# A helical minibinder against RNA polymerase sigma-24

The site on RNA polymerase subunit sigma-24 from unclassified Acidobacteriota posed a mixed chemical problem. Its helices displayed aromatic and aliphatic side chains beside acids, bases and glutamines, so a binder had to cover nonpolar surface while accommodating polar groups that water would otherwise solvate.

Target sequence, possibly a single domain: MAAAIENIMATQAVTQLEEVFRAHQVCVLKAAYRVTGSMADAEDVSQSVFLRLARGTFDSGRISNMESYLRRSAVNAALDLIRSKGDREVVPVETANQEQSISSVSPERAVSSLEIKNWLRQQLATLNPRAAEMFALRYLEGLDNPEIARTMGTSQAVVAVTLHRTRARLRKGFHAFRKGAS

Starting binder, 74 residues: SFLLRQARSYAPRALRYLRESPDAEEAVEELRRAVEAAEESGDEDSEEDEAAVLEALLSAQFAVFLAKLRRLRR

Co-folded model of the target and the binder:
């Protein structure tokens, strides 16, 4: 552990780490932001992702697809963060979404859009972790089922079944959410 | 834009790491200047301003990341 960190401090390792950081930082931040809705939380997620990379990658030596690894890491860390905050927190989403409300053509549509996004984040926090990750990769990151299967080390059949169940649960919950608004 | 919003919010939060890392302090100051220049121009689609903000943001975030990594050596 300490030796891996000391190796990262070496000038040559720092140069390599900087190259990876510069190539992927924006992608990591965007992935985290899509899940958390908070720029500050996305930055915290990014720091955790790159710290994990620095401690693991330089010891293990091989990541076959760095972008895929970092995207998955960002989604997972962001889901963990909203999960830990979902028990006690409402406030961070309000800060993150102020400009979305202002840009709305209709106040009723703007409030509904924000409420839908807040509702969805709450649902992601309550799903089992594997389902939440698959859903975020599919619908927030835009990966297709083969890409998700490769990213998560599972079969397309498992991805398809899990996403089908998750969509059905969310659809049912959304109908209840809308009716509660009337 | 996403980059400008991120840069504006990041610079003040990064200040907490500056006292013990002169490289991080310099990089955050350069970021602050790049954001101010982009805001004064009024052209949010300027490729030159966007590139300057991106470069400064990446430099600042990496410098802060290294400062944090060095503290884990304790």
């Amino acid at each position: 552990m300490a030796a891996a960190i000391e190796n990262i401090m070496a000038t040559q390792a720092v140069t390599q780490l900087e190259e990876v950081f510069r190539a992927h930082q924006v992608c990591v931040l965007k992935a985290a932001y899509r899940v958390t809705g908070s720029m500050a939380d996305a930055e915290d997620v990014s720091q955790s992702v790159f710290l994990r990379l620095a401690r693991g990658t330089f010891d293990s030596g091989r990541i076959s697809n760095m972008e895929s690894y970092l995207r998955r890491s960002a989604v997972n860390a962001a889901l963990d963060l909203i999960r830990s905050k979902g028990d006690r927190e409402v406030v961070p989403v309000e800060t993150a979404n102020q400009e979305q409300s202002i840009s709305s053509v209709s106040p009723e549509r703007a409030v509904s859009s924000l409420e839908i996004k807040n509702w969805l984040r709450q649902q992601l926090a309550t799903l089992n972790p594997r389902a939440a990750e698959m859903f975020a990769l599919r619908y927030l990151e835009g990966l297709d089922n083969p890409e998700i299967a490769r990213t998560m080390g599972t079969s397309q059949a498992v991805v398809a079944v899990t996403l089908h169940r998750t969509r059905a649960r969310l659809r049912k919950g959304f109908h209840a959410f809308r009716k509660g608004a009337s | 834009s996403f980059l400008l919003r991120q840069a504006r919010s990041y610079a003040p939060r990064a200040l907490r790491y500056l006292r013990e890392s002169p490289d991080a302090e310099e990089a955050v100051e350069e970021l602050r200047r790049a954001v101010e220049a982009a805001e004064e121009s009024g052209d949010e689609d300027s490729e030159e301003d966007e590139a300057a903000v991106l470069e400064a943001l990446l430099s600042a975030q990496f410098a802060v990341f290294l400062a944090k990594l060095r503290r884990l050596r304790r």

All structures and outcomes here came from prediction, and no affinity was measured.

Binder helix 1 lay against target residues between L29 and E43, while helix 3 crossed target V14, L17, F21, R22, F50 and L51. A script chose the binder substitutions, and each round was compared with the running best, initially the starting design.

## Around target R22 and E43

Round 1, L54→I with L58→E, was disfavored by the calculation. Binder L54 had only grazed target V26, and isoleucine found no lasting partner. Position 58 exchanged packing against target Q25 for a salt bridge to R22, which may not have repaid the loss of nonpolar contact.

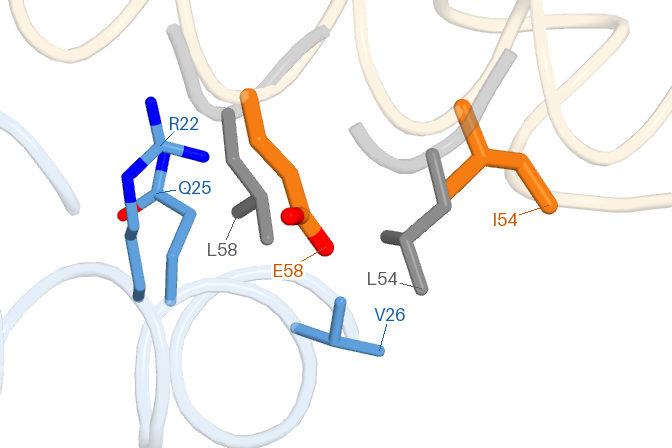
L58→E and L54→I near target R22, Q25 and V26, with old side chains gray, new ones orange and target residues blue. Throughout, dashed lines are the polar contacts of just the one model drawn; the text follows the consensus of the predictions, so the two can differ.

In round 2, Y10→R and E55→I were strongly disfavored. Binder Y10 had rested on target E43, and binder E55 had paired with target R22. The variant could not be placed with confidence, leaving no new contacts to explain the result.

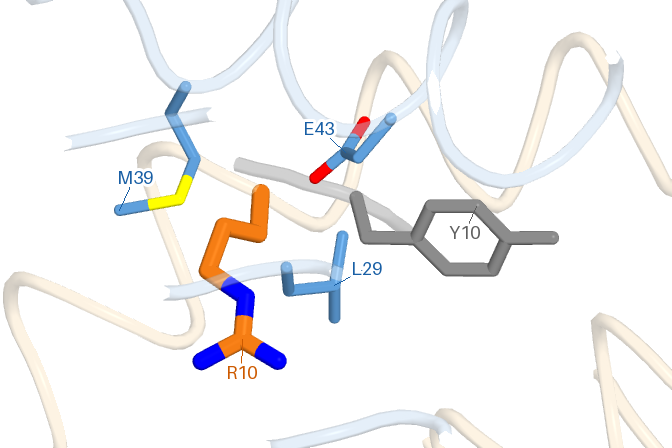
Y10→R near target L29, M39 and E43, with the variant laid onto the earlier pose.

Round 3 combined L58→E with L72→A, and the calculation disfavored the pair. Glutamate again left target Q25 for R22, while alanine lost the packing against target L51 and only brushed R55. The recurrence suggested that position 58 preferred leucine, although neither round isolated it.

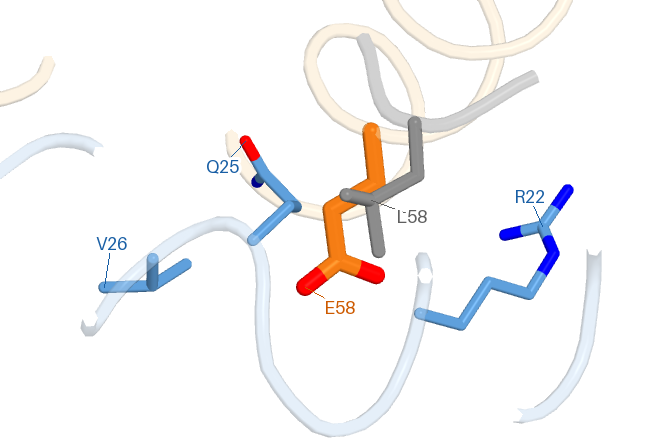
L58→E beside target R22, Q25 and V26.

## The nonpolar patch and its margins

S59→R and F65→L, in round 4, were favored by the calculation and entered the running best. Binder L65 kept the phenylalanine's contacts with target L17, F50 and L51 and exchanged Q47 for F21, perhaps fitting the nonpolar patch more comfortably. Binder R59 replaced a hydrogen bond to target R22 with a close approach of like charges, which offered no evident benefit.

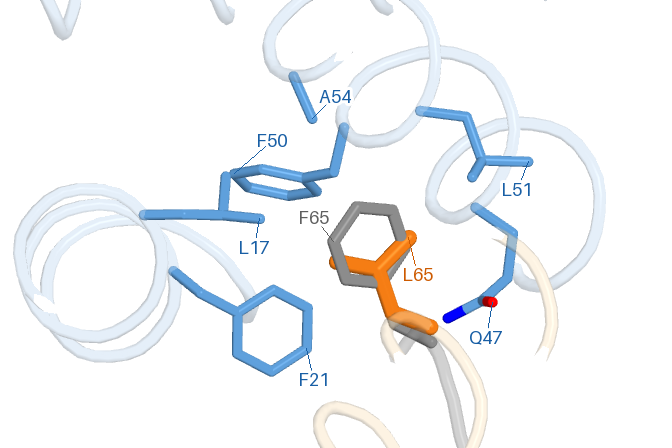
F65→L among target L17, F21, Q47, F50, L51 and A54.

Round 5, Q6→N with F62→Y, left the calculation indifferent and was not retained. Asparagine lost target L29, stayed on M39 and hydrogen-bonded to E43. Tyrosine kept the ring contacts with target L17, E18 and F21 and bonded to the V14 backbone, but binder L66 lost its packing on V14.

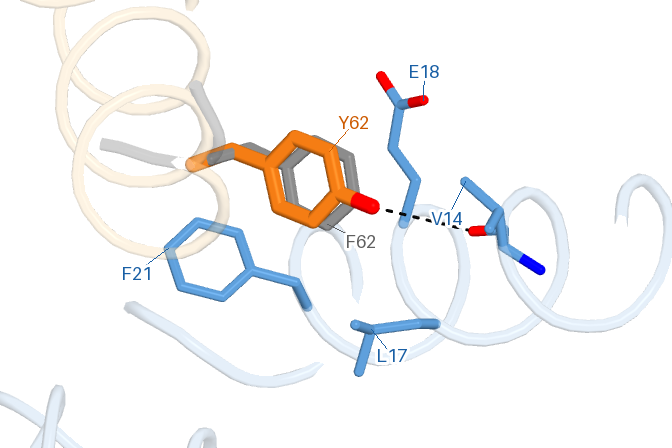
F62→Y beside target V14, L17, E18 and F21.

The calculation disfavored round 6, R5→K with K68→T. Lysine gave up the arginine's glancing contact with target M39, while threonine packed against target L51 as its predecessor had. These small differences did not explain the outcome.

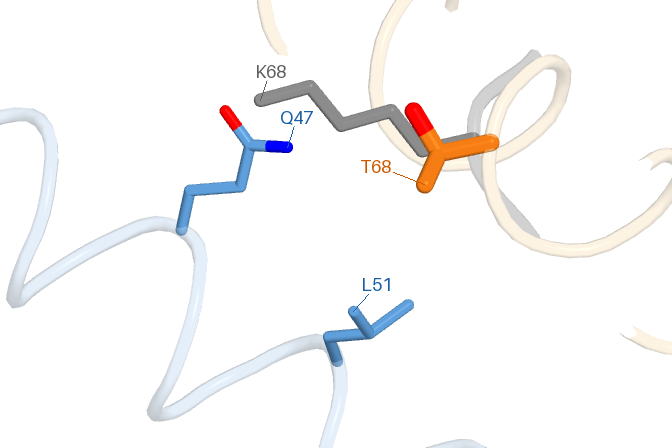
K68→T near target Q47 and L51.

## The surface from target M39 to D44

Round 7 introduced S9→V and Y10→V, which were favored and carried forward. Binder S9 had scarcely reached target M39 and E43, whereas valine packed against M39 and A40. Binder V10 still covered target E43. Binder Q6 and R13 gained hydrogen bonds to the target backbone, and R13 paired with target D44. Together, the compact valines may have let helix 1 settle more closely.

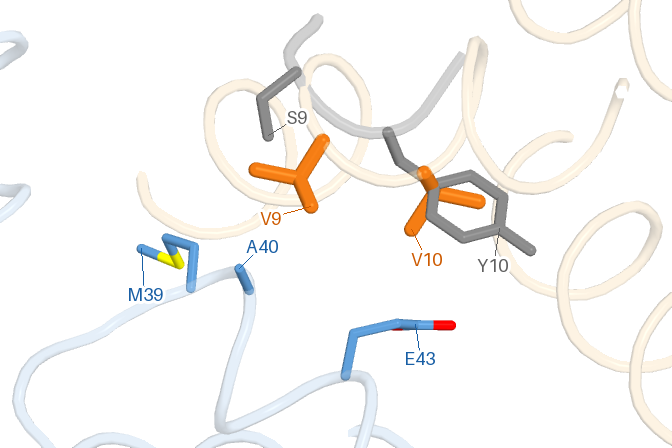
S9→V and Y10→V against target M39, A40 and E43.

R13→K with R59→L, in round 8, was strongly disfavored. Lysine preserved the hydrogen bond to the target A40 backbone and the salt bridge to D44, but no longer packed on E43. Leucine only skimmed target R22, removing the like-charge encounter. The contacts did not account for so large a setback.

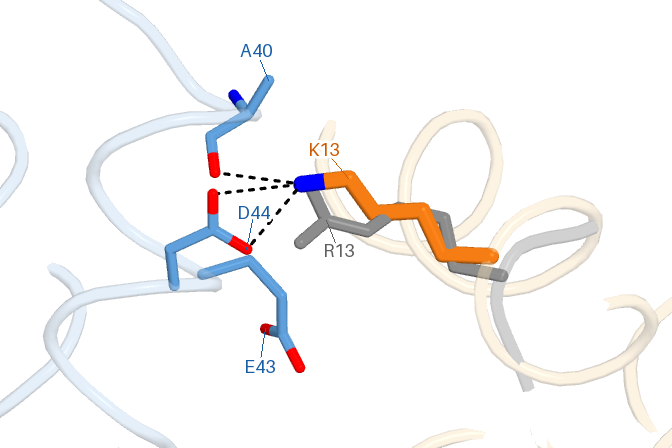
R13→K near target A40, E43 and D44.

## Around target F21, Q25 and L29

Round 9 paired L3→V with F62→Y; the calculation had no clear preference, and the running best stood. Valine lost a faint contact with target V26. The tyrosine hydrogen-bonded to the backbone of target V14 and E18, but binder L58 lost target F21 and R22, and binder L65 lost L17. Again, new polar bonds may have been offset by poorer neighboring packing.

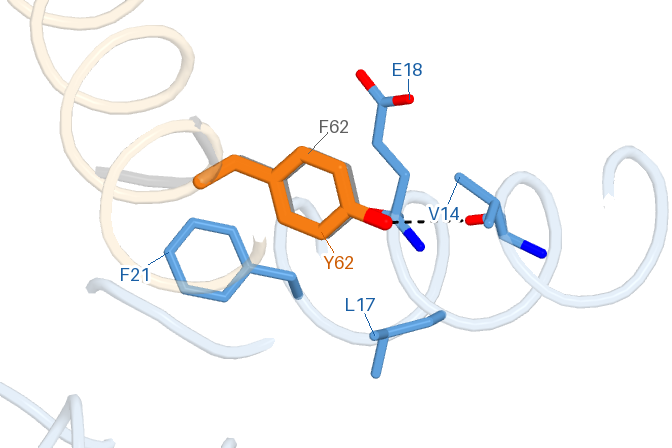
F62→Y with target V14, L17, E18 and F21.

In round 10, F2→Y and Q61→N were strongly disfavored by the calculation. Tyrosine kept the ring's packing on target L29, K30, Y33 and M39 and added a bond to the L29 backbone. Binder Q61 had hydrogen-bonded to both target Q25 and E43, but the shorter asparagine lost E43. Binder Q6, R13 and K68 also lost hydrogen bonds, suggesting a wider disturbance of the polar network.

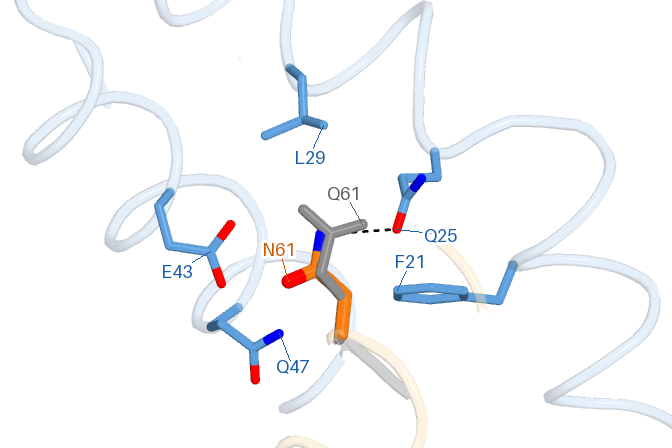
Q61→N among target F21, Q25, L29, E43 and Q47.

## The target-facing side of binder helix 1

Round 11, Q6→S with R13→H, was disfavored. Serine remained against target M39 but lost the packing on L29 and the hydrogen bonds to E43 and the M39 backbone. Histidine merely grazed target D44, giving up the salt bridge and the bond to A40. Weakening both sites at once may have been the cost.

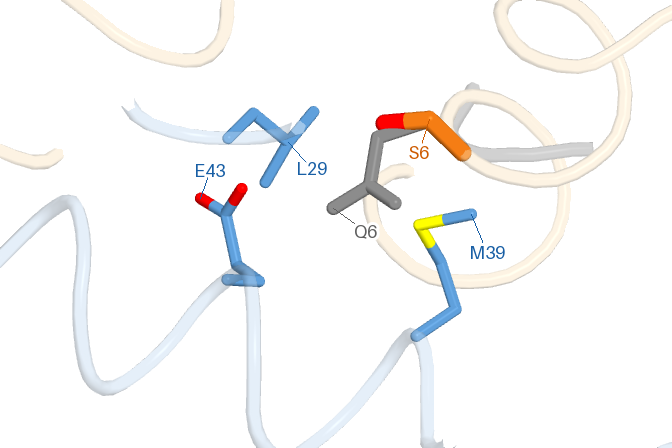
Q6→S near target L29, M39 and E43.

Q6→A and R73→A made little difference to the calculation in round 12 and were not kept. Binder A6 likewise retained only target M39, and binder Q61 lost target E43. However, binder A73 met target I5 where arginine had lacked a steady partner, and binder R13 paired with target E43. These gains may have balanced the losses.

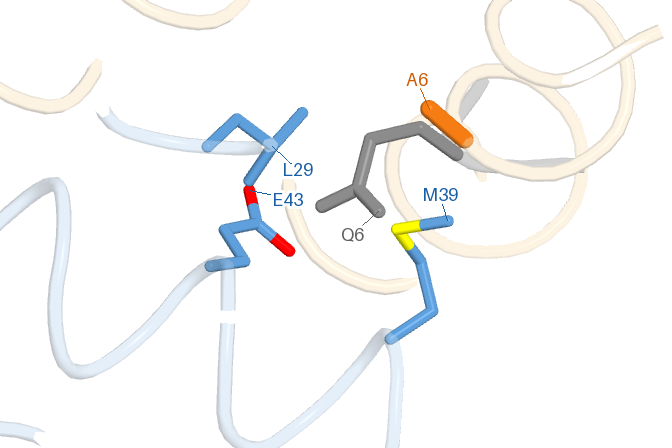
Q6→A near target L29, M39 and E43.

The calculation favored Q6→M with L18→R in round 13, and this variant became the running best. Methionine gave up the glutamine's hydrogen bonds but kept its packing on target L29 and M39, a reach that asparagine, serine and alanine had lacked. A flexible nonpolar chain plausibly suited these partners. Binder position 18 made no steady contact before or after, though an indirect contribution remained possible.

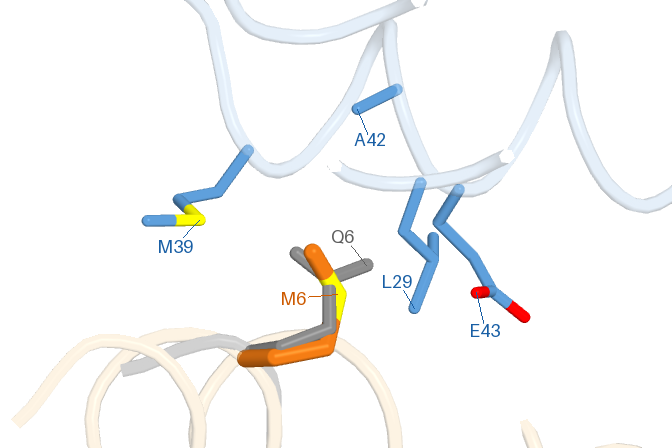
Q6→M among target L29, M39, A42 and E43.

## Along binder helix 3 and the charged margins

Round 14, V10→I with L72→Q, was neither favored nor disfavored and was set aside. Isoleucine covered target E43 as valine had, while glutamine kept target R55 but released L51. Binder Q61 shifted its hydrogen bond from target Q25 to Q47, apparently a tolerable exchange.

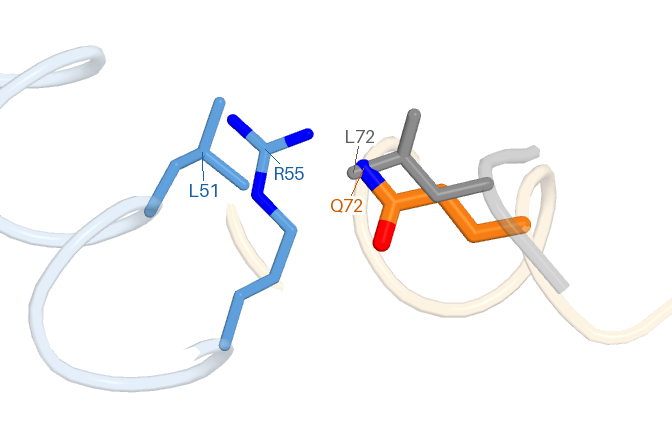
L72→Q beside target L51 and R55.

Q61→F and L65→F were strongly disfavored in round 15. Binder F61 extended its packing to target L29 but could not make the amide's hydrogen bonds to Q25 and E43. Binder F65 added target A54, while binder L58 and F62 lost target F21 and L17, respectively. The rings may have crowded their neighbors and left polar target groups unsatisfied.

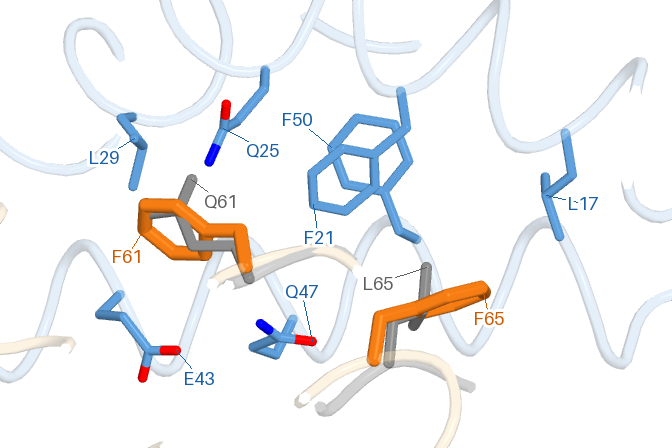
Q61→F and L65→F among target L17, F21, Q25, L29, E43, Q47 and F50.

Round 16 brought R59→D and L69→H, which the calculation strongly disfavored. Binder R59 had been in marginal contact with target R22, and binder L69 had packed on target L51 and A54. Polar histidine may have suited that surface poorly, but no reliable binding geometry emerged to test the idea.

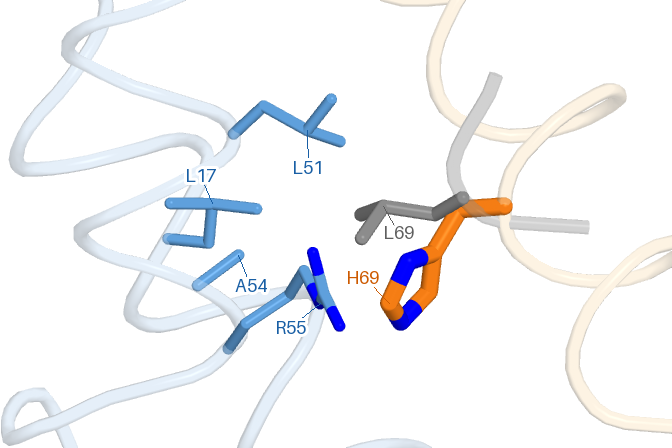
L69→H near target L17, L51, A54 and R55, with the variant laid onto the earlier pose.

In round 17, R13→V with E55→S was a draw in the calculation and was not adopted. Valine lost the arginine's contacts with target A40, E43 and D44, and serine gave up the salt bridge to target R22. Those ion pairs therefore appeared dispensable here, and the setbacks of rounds 2, 8 and 11 could not simply be blamed on altering these residues.

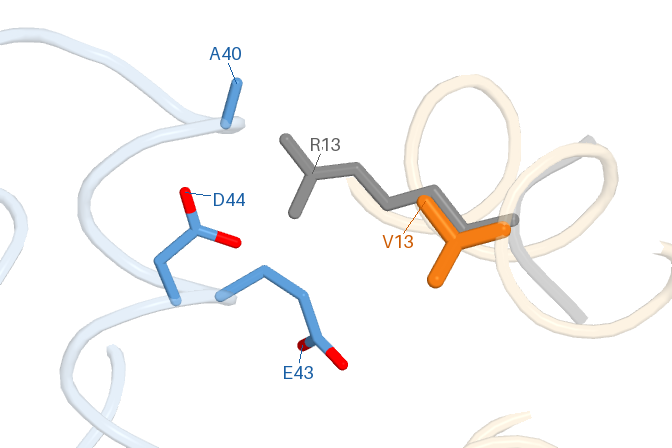
R13→V near target A40, E43 and D44.

## The whole interface

The best design overall came from round 13 and carried Q6→M, S9→V, Y10→V, L18→R, S59→R and F65→L. The calculation strongly favored it over the start and modelled its interface with confidence.

Final binder: SFLLRMARVVAPRALRYRRESPDAEEAVEELRRAVEAAEESGDEDSEEDEAAVLEALLRAQFAVLLAKLRRLRR

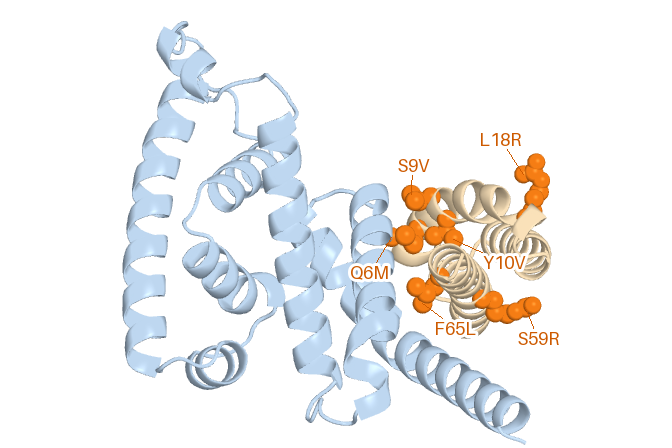
The final complex, with the target pale blue, the binder pale orange and side chains that differ from the start as orange spheres.

The predictions favored nonpolar packing from both contacting helices, although paired substitutions left individual credit uncertain. On binder helix 1, this meant an aromatic ring at 2 against target K30 and Y33, methionine at 6 across L29 and M39, and compact branched residues at 9 and 10 over M39, A40 and E43. On helix 3, it meant leucine at 58, phenylalanine or tyrosine at 62, and leucines at 65 and 69, covering target L17, F21, F50, L51 and A54. Between the nonpolar patches, the predictions favored glutamine at binder position 61, long and polar enough to link target Q25 with E43.

Changes to avoid, judging by the disfavored pairs, included glutamate at binder position 58, asparagine or phenylalanine at 61, arginine at 10 and histidine at 69. Added salt bridges and hydrogen bonds gave no dependable predicted advantage when nearby packing was lost.